Q: The target is the bacterial crossover junction endodeoxyribonuclease RuvC, with this sequence: MKVMGIDPGFSRTGFGIISPEGVRFGVIKGGRGPKQERMMRICEELERIMKREKPDAIILEEFYYGKNARTLSVLSELKGAIIYLAGKRKIKVYEFPASEIKKGITGNGNASKEQVNRMVKELLHIEGNIPDDASDALASAYFFMVRNDMGD

The starting minibinder is: QLPSGKILIAMQLLKVTKKIFKKAKKESKNEKEIADKLNKAIDELVKIYPGQARQISLIFQVIFAVDGYSPELIKIKAQ

Predicted complex (target, then binder):
Amino acid sequence: MKVMGIDPGFSRTGFGIISPEGVRFGVIKGGRGPKQERMMRICEELERIMKREKPDAIILEEFYYGKNARTLSVLSELKGAIIYLAGKRKIKVYEFPASEIKKGITGNGNASKEQVNRMVKELLHIEGNIPDDASDALASAYFFMVRNDMGD
Amino acid sequence: QLPSGKILIAMQLLKVTKKIFKKAKKESKNEKEIADKLNKAIDELVKIYPGQARQISLIFQVIFAVDGYSPELIKIKAQ
């Protein structure tokens, strides 16, 4: 089973892919210009990755009410586009609260990005540096692999 | 890309750990009993894989926490 976590952001979108054969991860930069152009760049690259990797599942964080309304609105647009791209390719999308993923991975639902990064490296025995956006995406994927009974 | 041998072991350890946890849940009356069995299983697995004590204990802690149990009951090895 191949699981892809995505940490959406218009400046940086992190991704992490975990499979029995290995781990891949990276950051997609939205670049400069209007929101529409940045969304196109991010979505084109995500679609290329989905086509190439053919994950069985995509994992996203659920939106939480406590963020300001503008931030929630902007992230909802990108998340909706990601859900659409996955749907076109018949890839199931699963969503979990960020606090639930953090609590599972680190023991602390309010864990810092640094704490999540360190735990992901230790759990997967990754020796190199991982950008924080990519480690959050890997954490989502690992959380799903732990919770999912299909790997049994 | 070629997977590293350490990543393959991490995935195998996750699979083994999930099986041990399922058995411990079926055989236990409460959270503390489950944790005690997992802590014993960590000690046994460390004998087989002595260079991976911390990783093994962390994987058990994550599996325990993801299922809603108290992660502090799992004893983390130093190295």

A: All structures and outcomes described here are model predictions, and none comes from an experiment.

Q: In the starting design, our reference, Arg54 forms a salt bridge with the target's Glu122, and Val66 nestles among the target's Gly104, Phe143, Val146 and Arg147. What do R54Y and V66G do?

A: The pair is predicted to be strongly deleterious. Tyr54 touches Glu122 but cannot pair charges with it, Gly66 makes no lasting contact, and the binder moves. Either the lost salt bridge or the vacated hydrophobic site could be responsible.

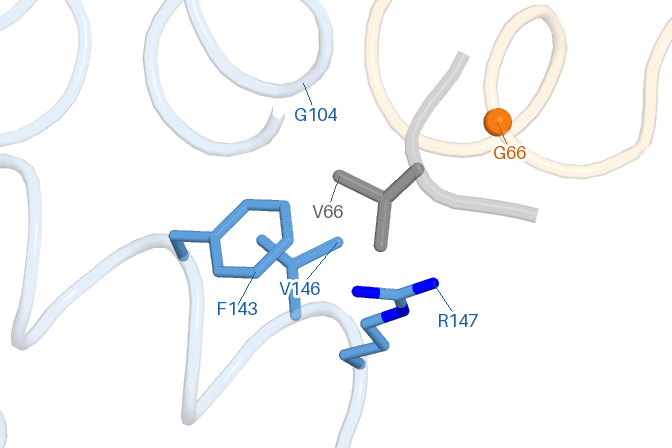
V66G beside the target's Gly104, Phe143, Val146 and Arg147, with the old side chain gray, the new one orange and target residues blue. Here and below, any dashes link polar atoms that lie close in one sampled model; the text goes by what most predictions agree on, which may be fewer bonds.

Q: What about M11N with I59L? The binder's Met11 rests on the target's Ile18 and Met145, while Ile59 grazes Leu123 and Tyr142.

A: This variant is also predicted to be strongly deleterious. Asn11 only skims the target, Leu59 leans on Tyr142, and the binder repositions. A short polar side chain probably suits this greasy patch poorly, though Leu59 may share the blame.

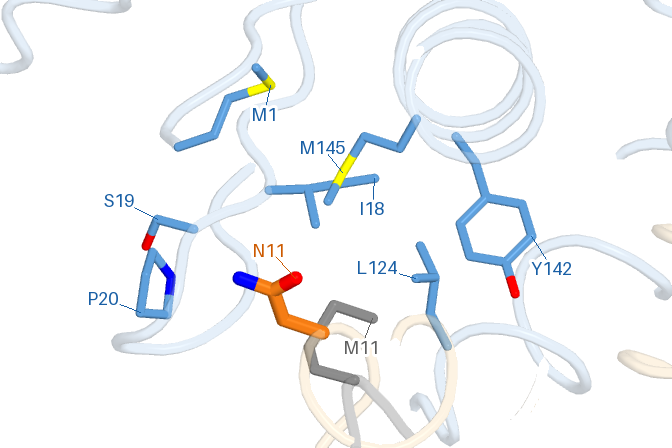
M11N with target residues including Ile18, Ser19, Pro20 and Met145.

Q: The binder's Gln55 hydrogen-bonds to the backbone of the target's Leu123, and Ala65 lies against Gly104. How do Q55E and A65G fare?

A: They are predicted to be deleterious. Glu55 bonds to the target's His125 instead, and Gly65 hardly reaches Gly104. Glutamate lacks glutamine's hydrogen-bond donor, and glycine tends to weaken helices, so both mutations are plausible causes.

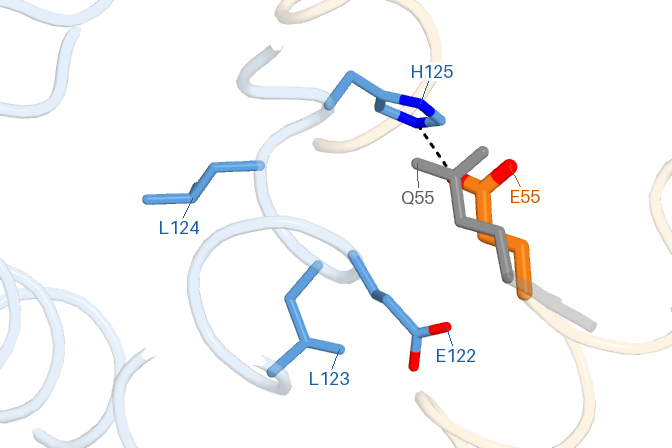
Q55E near the target's Glu122, Leu123, Leu124 and His125.

Q: Next are L2N and K22F. The binder's Leu2 has no regular partner, and Lys22 forms a salt bridge with the target's Asp152.

A: The prediction is beneficial, so this variant becomes the reference. Asn2 stays free, Phe22 brushes the target's Asp149, and the binder's Lys18 gains contact with Val146. The salt bridge appears dispensable, but these small changes do not clearly explain the gain.

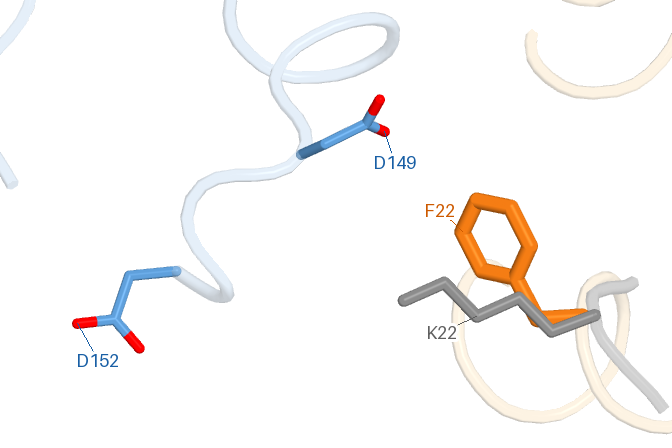
K22F beside the target's Asp149 and Asp152.

Q: And F21Y with A65T? The binder's Phe21 makes no consistent contact, and Ala65 now only skims the target's Lys103 and Gly104.

A: These are predicted to be beneficial, and both join the reference. Thr65 settles against Lys103 and Gly104, while Tyr21 lightly touches the target's Met150. Threonine's extra bulk may fill a small gap, although its effect is not separated from the tyrosine's.

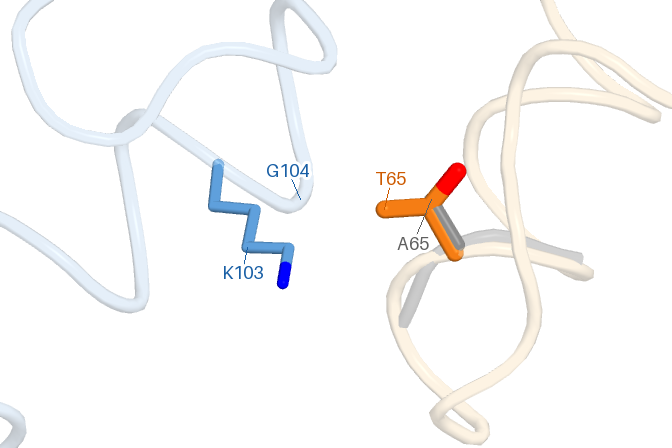
A65T against the target's Lys103 and Gly104.

Q: The binder's Lys6 touches the target's His125 and pairs with Glu127, and Pro71 sits against Gly107. What happens with K6A and P71D?

A: The effect is predicted to be neutral, and the reference stays. Ala6 still meets His125 without the salt bridge, and Asp71 only grazes Gly107. That charge pair probably adds little, as is common where water competes for the charges.

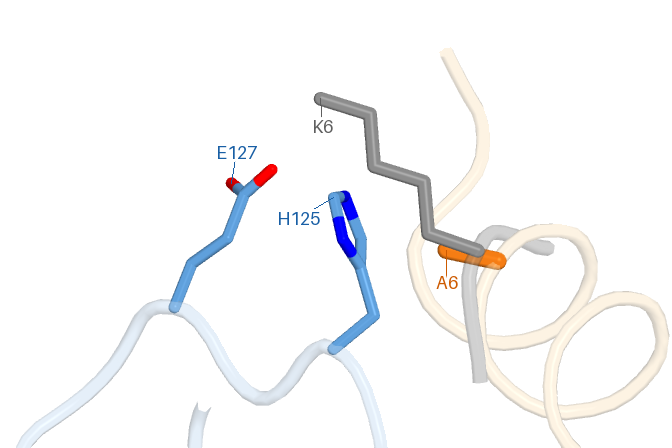
K6A near the target's His125 and Glu127.

Q: What of A10G and R54E? The binder's Ala10 contacts the target's Leu124, and Arg54 pairs with Glu122 while lying near the positive Arg118.

A: Together they are predicted to be strongly deleterious. Gly10 loses Leu124, and Glu54 puts a negative charge beside Glu122. Repulsion is a likely contributor, and both replacements of Arg54 give up its salt bridge, but each comes with a glycine that removes another contact.

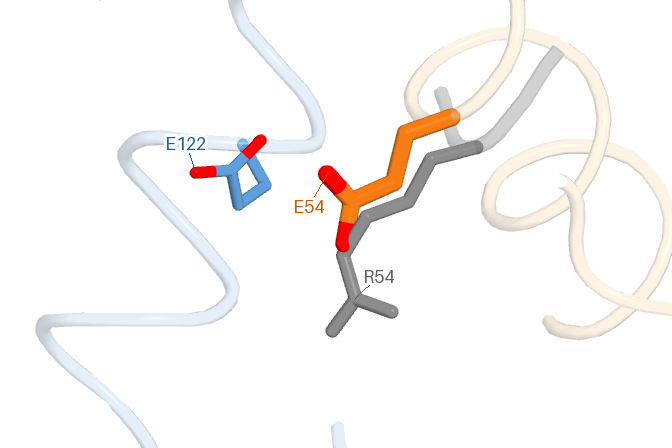
R54E beside the target's Glu122.

Q: Suppose the mutations are Q1V and A10N. The binder's Gln1 touches the target's Phe25, and Ala10 touches Leu124.

A: That combination is predicted to be neutral and is not kept. Val1 lets go of Phe25, while Asn10 keeps the Leu124 contact and hydrogen-bonds to its backbone. Position 10 seems to accept a modest polar side chain that preserves this contact.

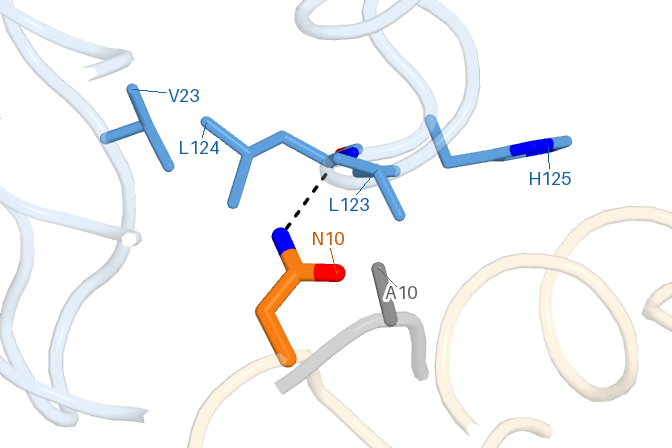
A10N among the target's Val23, Leu123, Leu124 and His125.

Q: How about I59L with D67E? The binder's Ile59 lightly touches the target's Leu123 and Tyr142, and Asp67 lies against Met150.

A: Although chemically conservative, the pair is predicted to be strongly deleterious. Leu59 makes the same faint contacts, Glu67 leaves Met150 and grazes Arg147, and the binder's Val62 loses Ile105 and Tyr142. Both variants containing I59L do badly, suggesting that shape matters here, though it never appears alone.

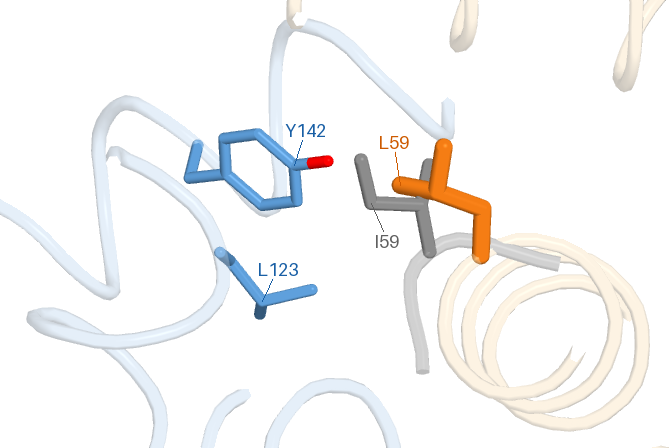
I59L near the target's Leu123 and Tyr142.

Q: The binder's Leu14 sits on the target's Tyr142 and Met145, and Tyr21 brushes Met150. What do L14F and Y21E bring?

A: A deleterious effect is predicted. Phe14 keeps both partners and adds Val146, but Glu21 makes no stable contact, and the binder's Lys18 loses its bond to the Met145 backbone. The larger ring may disturb its neighbours, or glutamate may be unwelcome near the target's acidic tail.

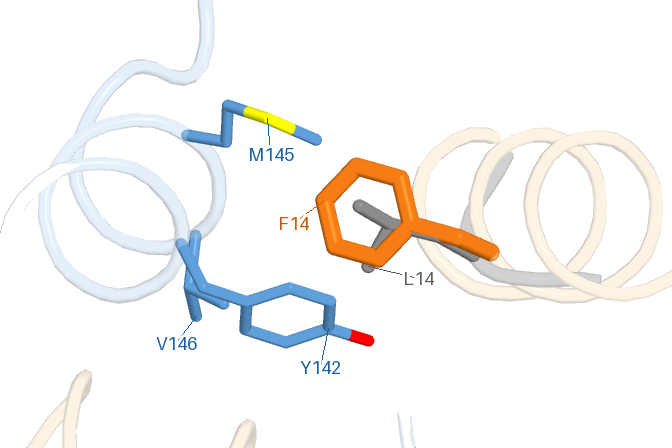
L14F with the target's Tyr142, Met145 and Val146.

Q: Now consider P3E and K18F. The binder's Pro3 touches the target's Gly22, and Lys18 hydrogen-bonds to the backbones of Met145, Val146 and Asn148.

A: They are predicted to be strongly deleterious, and the binder cannot be placed reliably, so its new contacts are unknown. Lysine probably caps the carbonyls exposed at the end of this target helix, which phenylalanine cannot do. P3E may also contribute.

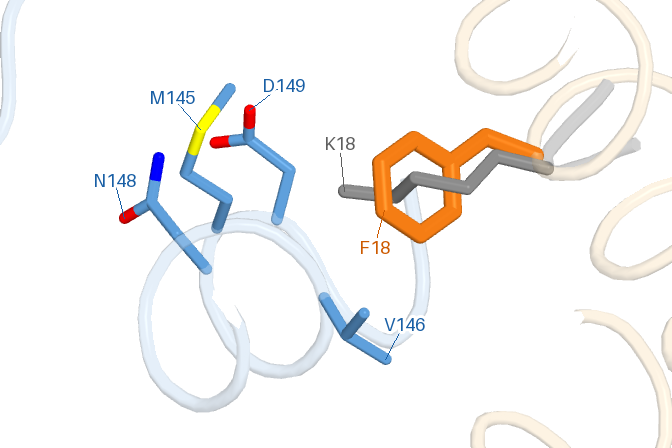
K18F near the target's Met145, Val146, Asn148 and Asp149, with the variant overlaid on the reference's pose.

Q: What about I7K and F22A? The binder's Ile7 contacts the target's Val23 and Ile126, and Phe22 now rests on Met150.

A: This variant comes out as neutral in the predictions, leaving the reference unchanged. Neither new residue holds on to the target, while the binder's Ile9 and Met11 pick up Pro20. Those contacts may compensate, and neither original side chain looks essential.

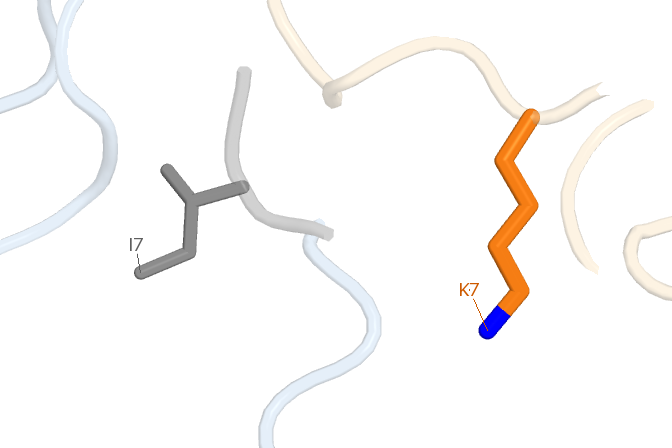
I7K, with the old binder overlaid on the new pose and no target residue near enough to draw.

Q: The binder's Ala10 meets the target's Leu124, and Leu58 lies against Met119 and Glu122. How do A10I and L58N do?

A: The two are predicted to be strongly deleterious. Ile10 loses Leu124 and merely skims nearby residues. Asn58 leaves its old partners, touching Leu123 and hydrogen-bonding to Tyr142 and the Ile105 backbone. These bonds may not repay the loss of leucine's hydrophobic contact, and branched isoleucine may fit poorly where asparagine is tolerated.

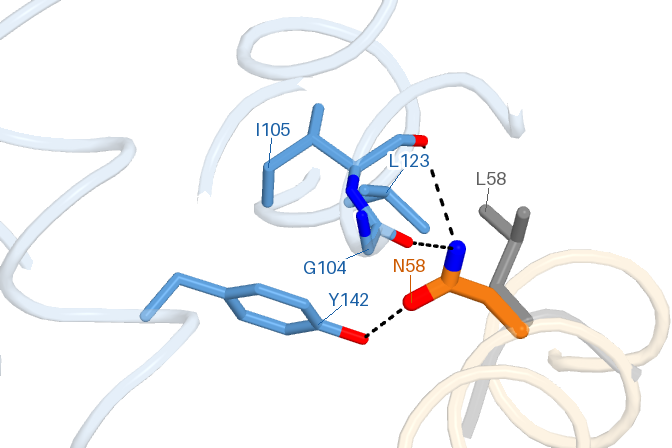
L58N with the target's Gly104, Ile105, Leu123 and Tyr142, the old binder overlaid on the new pose.

Q: And K6Y with V66Q? The binder's Lys6 engages the target's His125 and Glu127, while Val66 sits among Gly104, Phe143, Val146 and Arg147.

A: Here the prediction is deleterious. Tyr6 finds no partner, Gln66 hydrogen-bonds to the Gly104 backbone but loses Arg147, and the binder shifts. Since losing Lys6 is tolerated in another variant, a polar group in valine's largely hydrophobic site is the likelier cause, though tyrosine's bulk could matter.

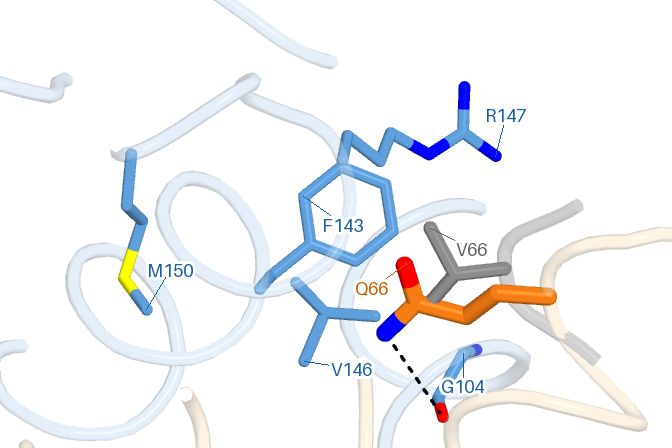
V66Q among the target's Gly104, Phe143, Val146, Arg147 and Met150.

Q: What do I7T and M11F do? The binder's Ile7 touches the target's Val23 and Ile126, and Met11 touches Ile18 and Met145.

A: This pair is predicted to be beneficial and gives a new reference. Thr7 has no persistent contact, Phe11 spreads across Ser19, Pro20 and Met145, and the binder's Leu14 gains Val146. The broad ring probably drives the gain, consistent with the poor showing of the Asn11 variant, but it is not isolated.

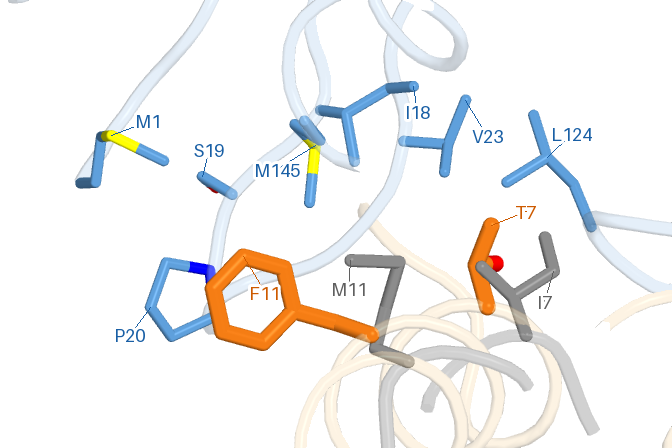
M11F and I7T with target residues including Ile18, Ser19, Pro20, Val23 and Met145.

Q: The binder's Gln55 bonds to the backbone of the target's Leu123, and Leu58 contacts Met119 and Glu122. What about Q55L and L58H?

A: They are predicted to be strongly deleterious. Leu55 touches Leu123 and His125 but cannot make the backbone bond, while His58 keeps Met119 and hydrogen-bonds to Glu122. As with Glu55 and Asn58, losing the donor at 55 or adding polarity at 58 could explain the result.

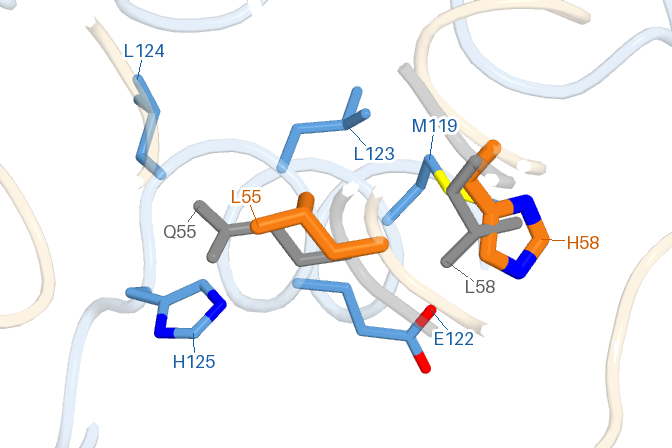
Q55L and L58H with the target's Met119, Glu122, Leu123, Leu124 and His125.

Q: Which design is best overall?

A: The one carrying L2N, I7T, M11F, F21Y, K22F and A65T. It is predicted to be far better than the start, with a confidently modelled interface: QNPSGKTLIAFQLLKVTKKIYFKAKKESKNEKEIADKLNKAIDELVKIYPGQARQISLIFQVIFTVDGYSPELIKIKAQ

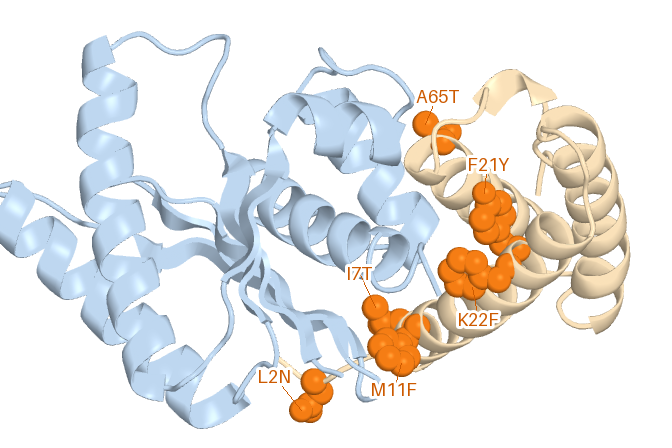
The final complex, with the target pale blue, the binder pale orange and side chains that differ from the start as orange spheres.

Q: What does this target want from a binder?

A: With the caution that every mutation comes paired, the predictions favor hydrophobic contact from the binder's first and third helices. In the first, that means phenylalanine at 11 over the target's Pro20 and Met145, leucine at 14 against Tyr142, and alanine or asparagine at 10 beside Leu124. In the third, it means leucine at 58 against Met119 and valine at 66 beside Phe143 and Val146. Val62 and Ile63 also line the interface but are never varied, and threonine suits position 65.

The favored polar anchors are the binder's Lys18 and Gln55, which bond to the target's backbone, and Arg54, which pairs with Glu122. Positions 6, 7 and 22 look more forgiving. The predictions discourage glycine at contact positions, polar replacements at 11, 58 and 66, negative charge facing Glu122, loss of the backbone anchors, and even the conservative pairing of I59L with D67E.